# Substitutions in a minibinder against a Lysinibacillus hydrolase

The target was a hydrolase from Lysinibacillus, or possibly one domain of it: MSVNRNPAARKKCSSCHSRVSNVSESNRCKGCACDQLRDLKVNSRVNIFLKSGREFNNVRFLSLNNEDCCAYFLDGSRTLVVNCKDIEAILLPV

The starting design was an 88-residue minibinder: DDNEPGIYFDEDIASIFPPKSLKDAKKALREVKKILKENKEELKKVKYIVIDASEIKRKFSKKEKKVIKKIAKLLRKRGFKVFIKNVN

Modelled complex:
Amino acid sequence: MSVNRNPAARKKCSSCHSRVSNVSESNRCKGCACDQLRDLKVNSRVNIFLKSGREFNNVRFLSLNNEDCCAYFLDGSRTLVVNCKDIEAILLPV
Amino acid sequence: DDNEPGIYFDEDIASIFPPKSLKDAKKALREVKKILKENKEELKKVKYIVIDASEIKRKFSKKEKKVIKKIAKLLRKRGFKVFIKNVN
């Protein structure tokens, strides 16, 4: 009879570290990308990858609205508005 | 001091950091007008202003949110595109 210890008592996700270290339960916009954007400095240059497969490269972060989850970026001179829950991945600045 | 707003310039974006206290709307608007006057030269290249409340870790009251919206309105009347970060 083998003892089945629960080795998942501590989950380690290298792409989702922020979930453990960030306190964001005061926000309605839960998710890895939303959490990362909350801490991102204004004018940070990022690549964002939407769940739809659409990419936006070298866009400049402006703000996140925690009520409706709308994230605002500049794509050149145009304002890009994306629901942060639709972002699959963010390539953060170094 | 923590009751004074700050401003930071990065390319065509300026970030305005509101003071910790936003209960006096007239004072808050006066301080923003002062910042605009004192930084006229640097603001010439600014297209976008972000009102960045990231340093204020608490929730804002309804009155404080109204003051932030008044600040945004003032800045929009001056010709800037204005965004609000970390306010709810």

The site lay mainly on the target's strands. Binder residues I13, Y48, V50 and F83 covered a largely hydrophobic patch that included target V42, L62, Y72 and L74. Beside it, the binder's acidic D10, E11 and D12 met target N43, R45 and R60.

All structures and binding effects described here were computed, and would need experiments to confirm them. Each variant was made by substituting binder residues in the best design so far, and was then compared with that design.

## 1. I13L, Y48H and N88S

On the binder's strands, I13 rested against target N43, L62 and L74, and Y48 against L74. The terminal N88 grazed target N66 and E67. The variant ranked far lower than the start. The binder shifted, and L13 traded target L74 for V42, while H48 still met L74. Poorer coverage of that leucine may have contributed.

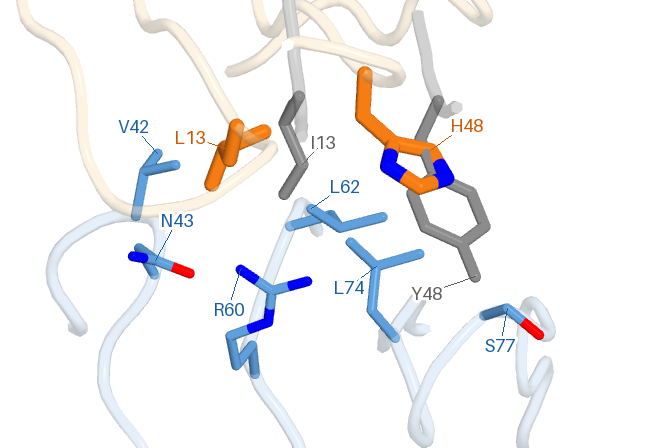
I13L and Y48H near target V42, N43, L62 and L74, with old side chains in gray, new ones in orange and target residues in blue. Only one of the repeated predictions is pictured each time, with dashes for its possible hydrogen bonds; the discussion ignores those that don't recur across predictions.

## 2. D10N and V50I

Strand residue D10 hydrogen-bonded to target N43, and V50 lay against target V42 and L62. The modelled interaction got much weaker. Both replacements kept the same partners, so the contacts did not explain the loss. The missing charge or the extra bulk could have been responsible.

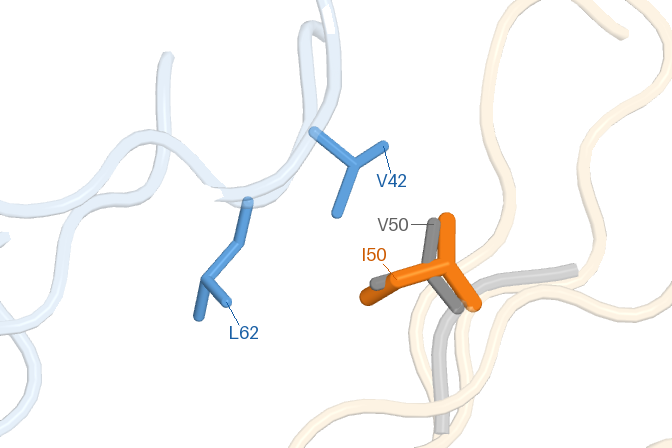
V50I beside target V42 and L62.

## 3. K85N and V87I

K85, on the binder's fourth strand, hydrogen-bonded to the backbone of target L40 and touched V42, F61 and S63. V87, in the following loop, had no steady partner. Together the substitutions were predicted to boost binding, and both were carried forward.

In a shifted pose, N85 bonded to the backbone of target L64, and the backbone of I87 bonded to target N66. Between them, binder N86 gained hydrogen bonds to both of those residues. The shorter side chain at 85 probably let this whole segment settle against the target's strand.

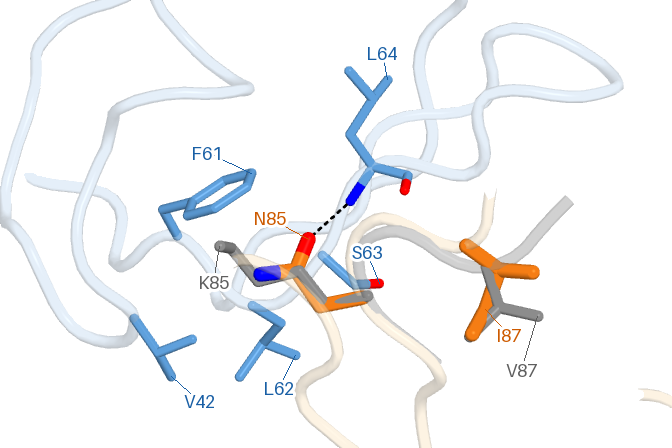
K85N and V87I near target F61, S63 and L64, with the old binder laid onto the new pose.

## 4. G6M, P19G and E55D

G6 on the first strand and the loop residues P19 and E55 made no lasting target contact. This combination ranked lower. M6 only brushed target M1 and S2, while the binder moved and its residues 86 to 88 lost hydrogen bonds to target R38 and N66. Exchanging glycine or proline alters backbone flexibility, which may have disturbed the interface indirectly.

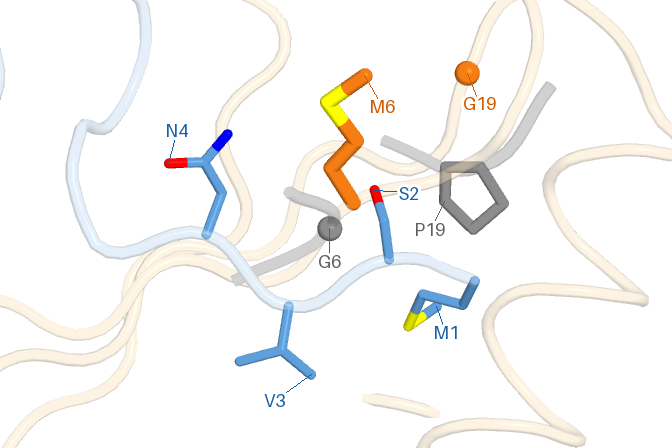
G6M and P19G, with target M1, S2, V3 and N4.

## 5. P5I, E11G and E55K

Of these loop residues, only E11 engaged the target, through a hydrogen bond to N43 and salt bridges to R45 and R60. Predicted binding was about unchanged, and the variant was not kept. G11 retained none of those contacts. They may have been worth little, as is common for salt bridges competing with water, although the other substitutions could have compensated.

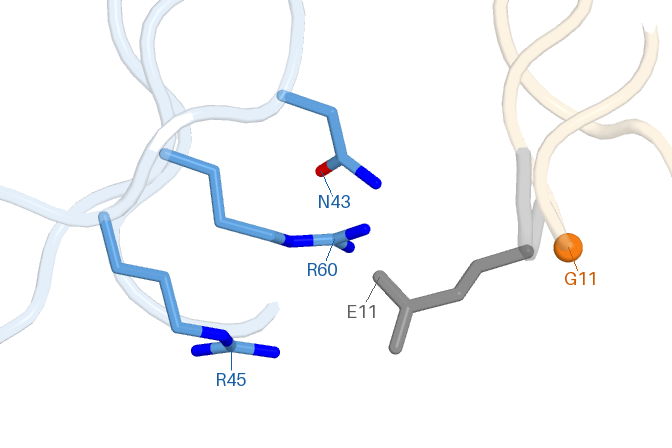
E11G beside target N43, R45 and R60.

## 6. E31K, I35L and N85Q

E31 and I35 sat in the first helix, off the interface. N85 touched target F61 and S63 and bonded to the L64 backbone. The changes were expected to reduce affinity. Q85 kept that bond but left F61, and binder I87 and N88 lost their bonds to target N66. Glutamine's extra methylene may have displaced the binder's tail.

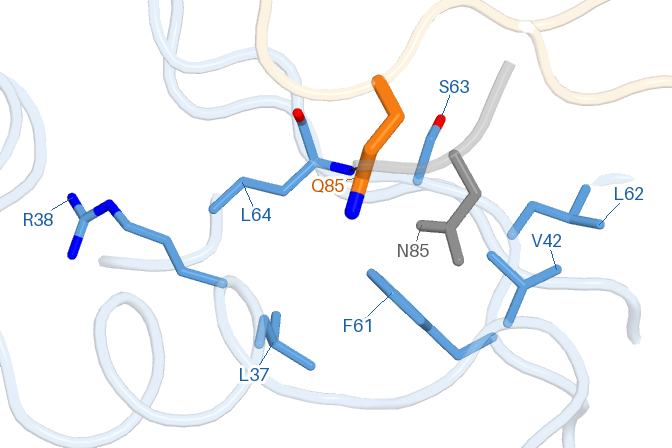
N85Q near target F61, S63 and L64.

## 7. E55K and N85K

E55 had no steady partner, whereas N85 engaged target F61, S63 and L64. The modelled interaction got weaker. Lysine returned to the backbone of target L40, and binder N86 and I87 lost their bonds to target N66. Because E55K had been tolerated in variant 5, lysine at 85 was the likelier cause.

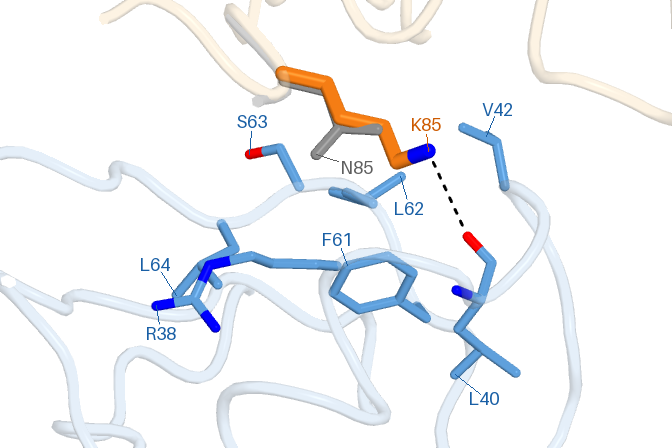
N85K among target L40, V42, F61, S63 and L64.

## 8. A53L, V67T and N86Q

Binder A53, in a loop, and V67, in the second helix, lay off the interface. N86 hydrogen-bonded to target N66 and to the backbones of R38 and L64. The variant ranked higher and became the best design so far.

Q86 kept the R38 and L64 bonds and also leaned against R38. Earlier bonds to target N66 gave way to one between the backbones of N66 and binder I87. The longer amide plausibly fitted R38 better while allowing more strand-like pairing. L53 and T67 made no steady contact, but could have helped indirectly.

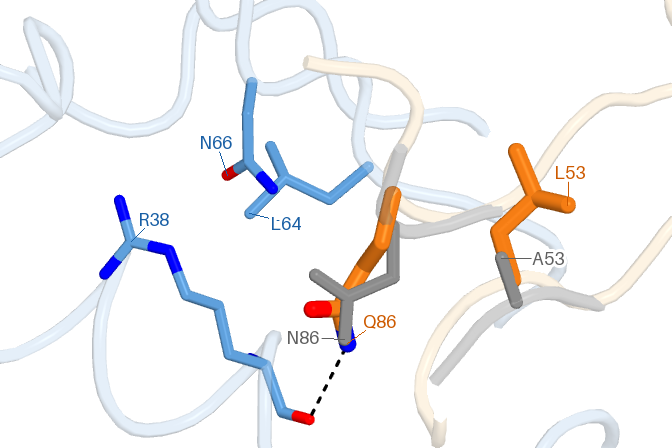
N86Q and A53L, with target R38, L64 and N66.

## 9. E11D, Q86M and N88Q

E11 engaged target N43, R45 and R60, Q86 held target R38 and L64, and N88 rested on target N66. The substitutions were predicted to diminish binding sharply. D11 kept only the N43 bond, while M86 and Q88 merely skimmed the target. Since the salt bridges had seemed dispensable in variant 5, losing the hydrogen bonds at 86 was the stronger suspect.

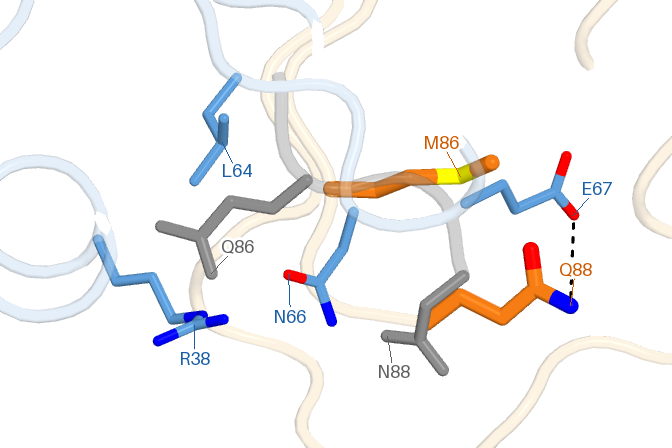
Q86M and N88Q near target R38, L64, N66 and E67.

## 10. D52I and I84T

Both strand residues lay at the interface's margin, D52 near target V42 and I84 near target S63 and L64. The pair ranked lower. Those faint contacts persisted, but binder I87 lost its backbone bond to target N66. Changing the polarity of these strands may have altered how they supported the tail.

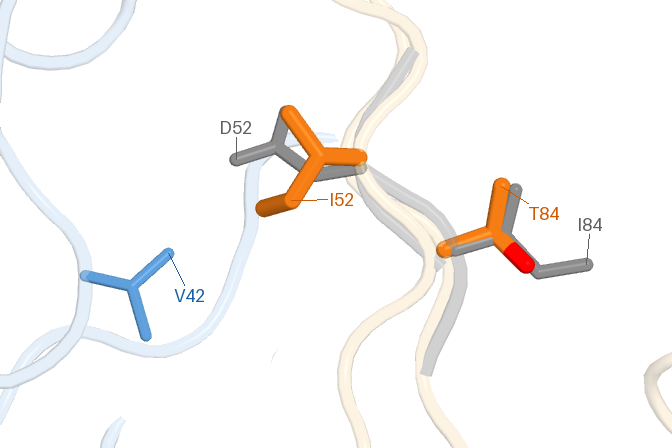
I84T and D52I with target V42, the old binder laid onto the new pose.

## 11. E11D and Q86L

E11 paired with target R45 and R60 and bonded to N43, while Q86 linked target R38 and L64. A large reduction in affinity was expected. D11 again lost the salt bridges. L86 made backbone bonds to target L64 and N66 and touched E67, but left R38. Leucine has no side-chain hydrogen-bond donor, and its new contacts apparently could not make up the losses.

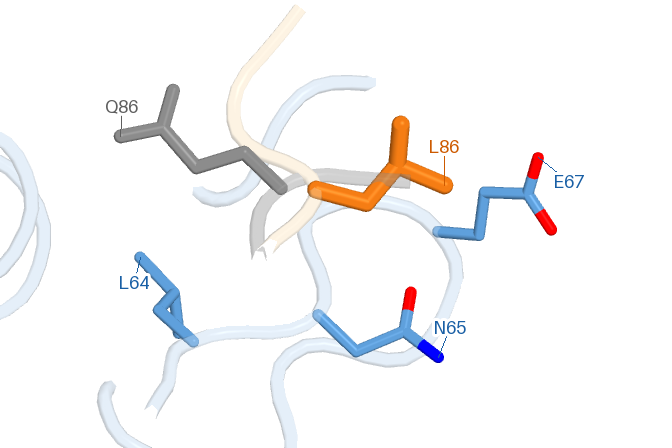
Q86L near target L64, N65 and E67, with the old binder laid onto the new pose.

## 12. E11Y, I13E and V50Q

E11 faced target N43, R45 and R60, while I13 and V50 converged on target L62. This variant ranked far lower. No reliable pose emerged, so its contacts could not be read. Placing a charge and an amide over a hydrophobic patch was probably costly, because both must shed water to be buried.

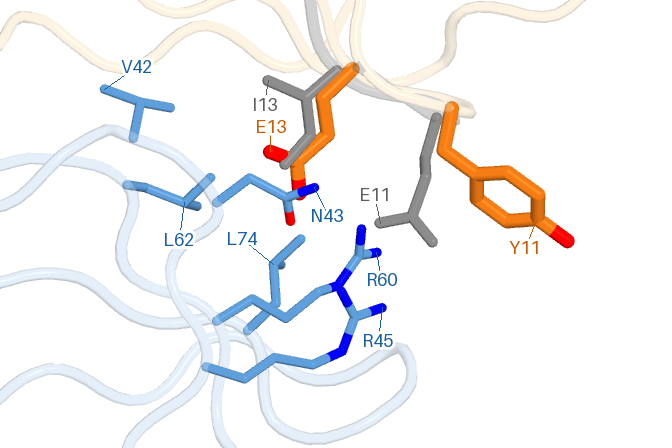
I13E and E11Y near target N43, R45, R60 and L62, with the variant laid onto the earlier design's pose.

## 13. S15F and Y48F

S15, on the second strand, just reached target V42, and Y48 lay on target L74. The modelled interaction became much weaker. F48 still met L74, and F15 found no steady partner, so the contacts offered little explanation. Either the lost tyrosine hydroxyl or the added bulk at 15 might have mattered.

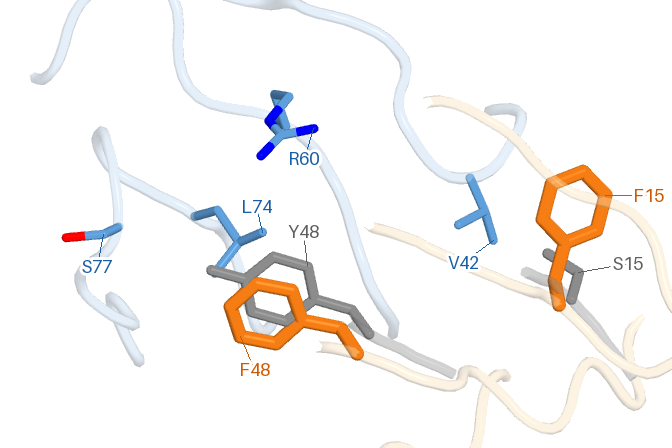
Y48F and S15F near target V42, R60, L74 and S77.

## 14. V46A and I87V

Loop residue V46 was off the interface, while I87 touched target N65 and paired with the N66 backbone. The ranking hardly moved, and the best design so far was retained. V87 preserved both contacts and added target E67, suggesting that either branched side chain could support the backbone pairing.

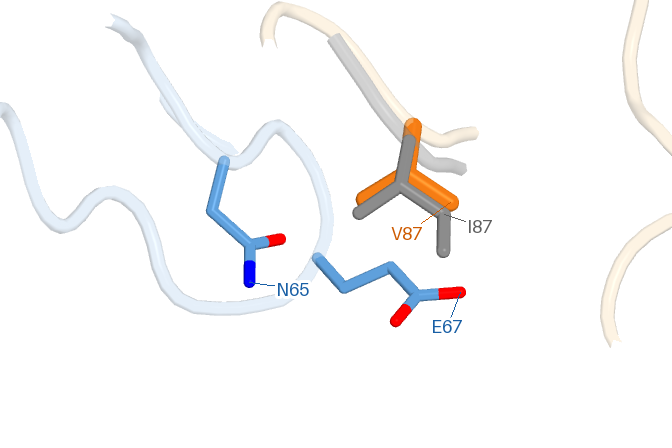
I87V beside target N65 and E67.

## 15. E11P, F83I and N88D

F83, on the fourth strand, spanned target L62, Y72 and T79. E11 engaged target N43, R45 and R60, and N88 touched target N66. Predicted binding fell steeply. I83 met target Y72 and S63 but lost L62 and T79, P11 disengaged, and the salt bridge from binder K65 to target E67 broke. The missing ring, proline's rigidity and the charge of D88 near target E67 were all plausible causes.

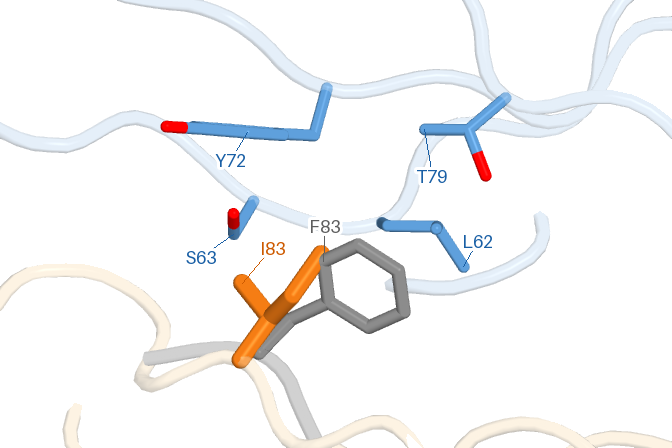
F83I among target L62, S63, Y72 and T79.

## 16. D10E and Q86F

D10 bonded to target N43, and Q86 to the backbones of target R38 and L64. These substitutions were expected to reduce affinity greatly. E10 kept its partner. F86, like leucine before it, paired with target L64 and N66 but abandoned R38, lying instead against N65 and E67. This again suggested a need for an amide at 86, though D10E could have shared the blame.

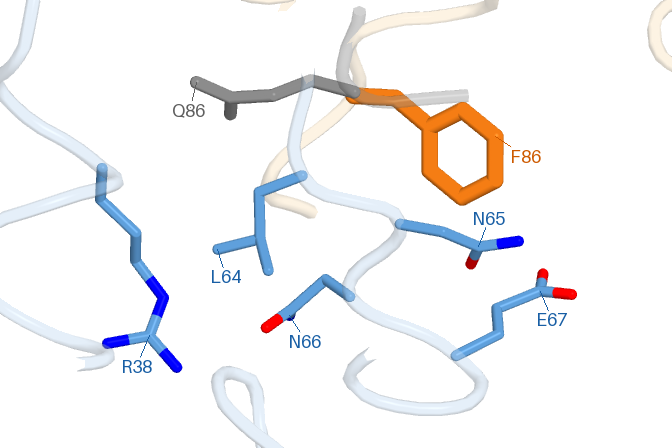
Q86F with target R38, L64, N65, N66 and E67.

## 17. K45G, N85H and Q86N

Binder K45, in the first helix, had no steady partner. N85 contacted target S63 and L64, and Q86 target R38 and L64. The modelled interaction stayed about as strong, and the variant was not adopted. H85 kept the L64 bond and added contact with target R38 and F61, while N86 still bonded to the R38 backbone. Preserving these bonds probably helped, as might a new salt bridge from binder E55 to target R10.

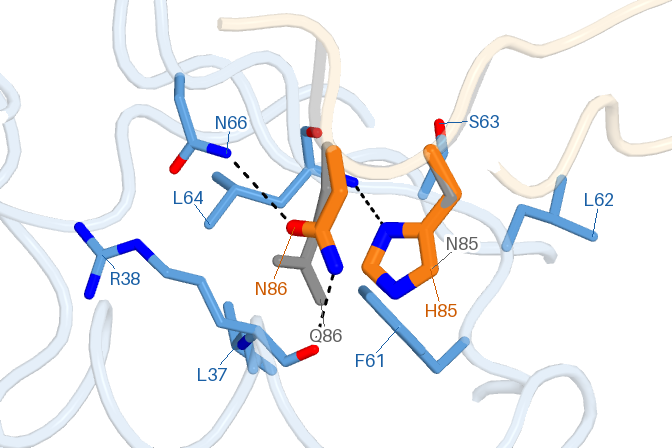
N85H and Q86N near target R38, F61, L64 and N66, with the old binder laid onto the new pose.

## 18. E11F, Y48Q and I84A

E11 engaged target N43, R45 and R60, Y48 covered target L74, and I84 grazed target S63 and L64. The result ranked far lower. F11 only brushed R60, Q48 stayed on L74, and A84 lost contact. Binder N85 also lost its bond to target L64, and Q86 let go of target R38. Shrinking residue 84 may have loosened its neighbours, but its effect was not isolated.

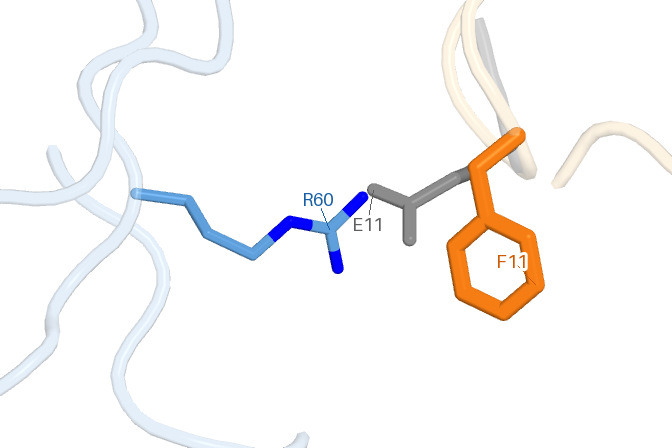
E11F beside target R60, with the old binder laid onto the new pose.

## The final design

Variant 8 was the best overall and ranked far higher than the start, with a confidently predicted interface. It carried A53L, V67T, K85N, N86Q and V87I.

Its sequence was: DDNEPGIYFDEDIASIFPPKSLKDAKKALREVKKILKENKEELKKVKYIVIDLSEIKRKFSKKEKKTIKKIAKLLRKRGFKVFINQIN

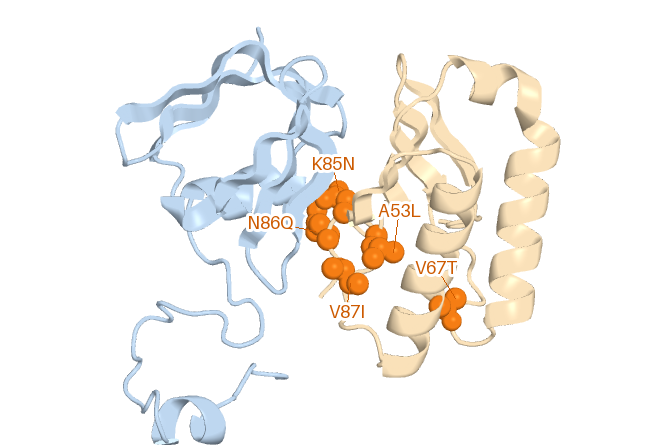
The final complex, with the target in pale blue, the binder in pale orange and side chains that differ from the start as orange spheres.

## What this target wants from a binder

The predictions favored a binder tail that hydrogen-bonded to the backbones of target R38, L64 and N66. Asparagine suited position 85, where histidine seemed tolerable and variants with lysine or glutamine ranked lower. Position 86 did best with an amide, glutamine in the final design, and position 87 accepted isoleucine or valine.

They also favored keeping binder I13, Y48, V50 and F83 as aliphatic and aromatic cover for target V42, L62, Y72 and L74, along with binder D10 at target N43 and binder I84 and N88 around the tail. The salt bridges of binder E11 appeared less important.

Every variant combined substitutions, so these preferences remained inferences. On that evidence, the predictions favored avoiding hydrophobic side chains at 86, long flexible ones at 85, and charged or polar replacements over the target's hydrophobic patch.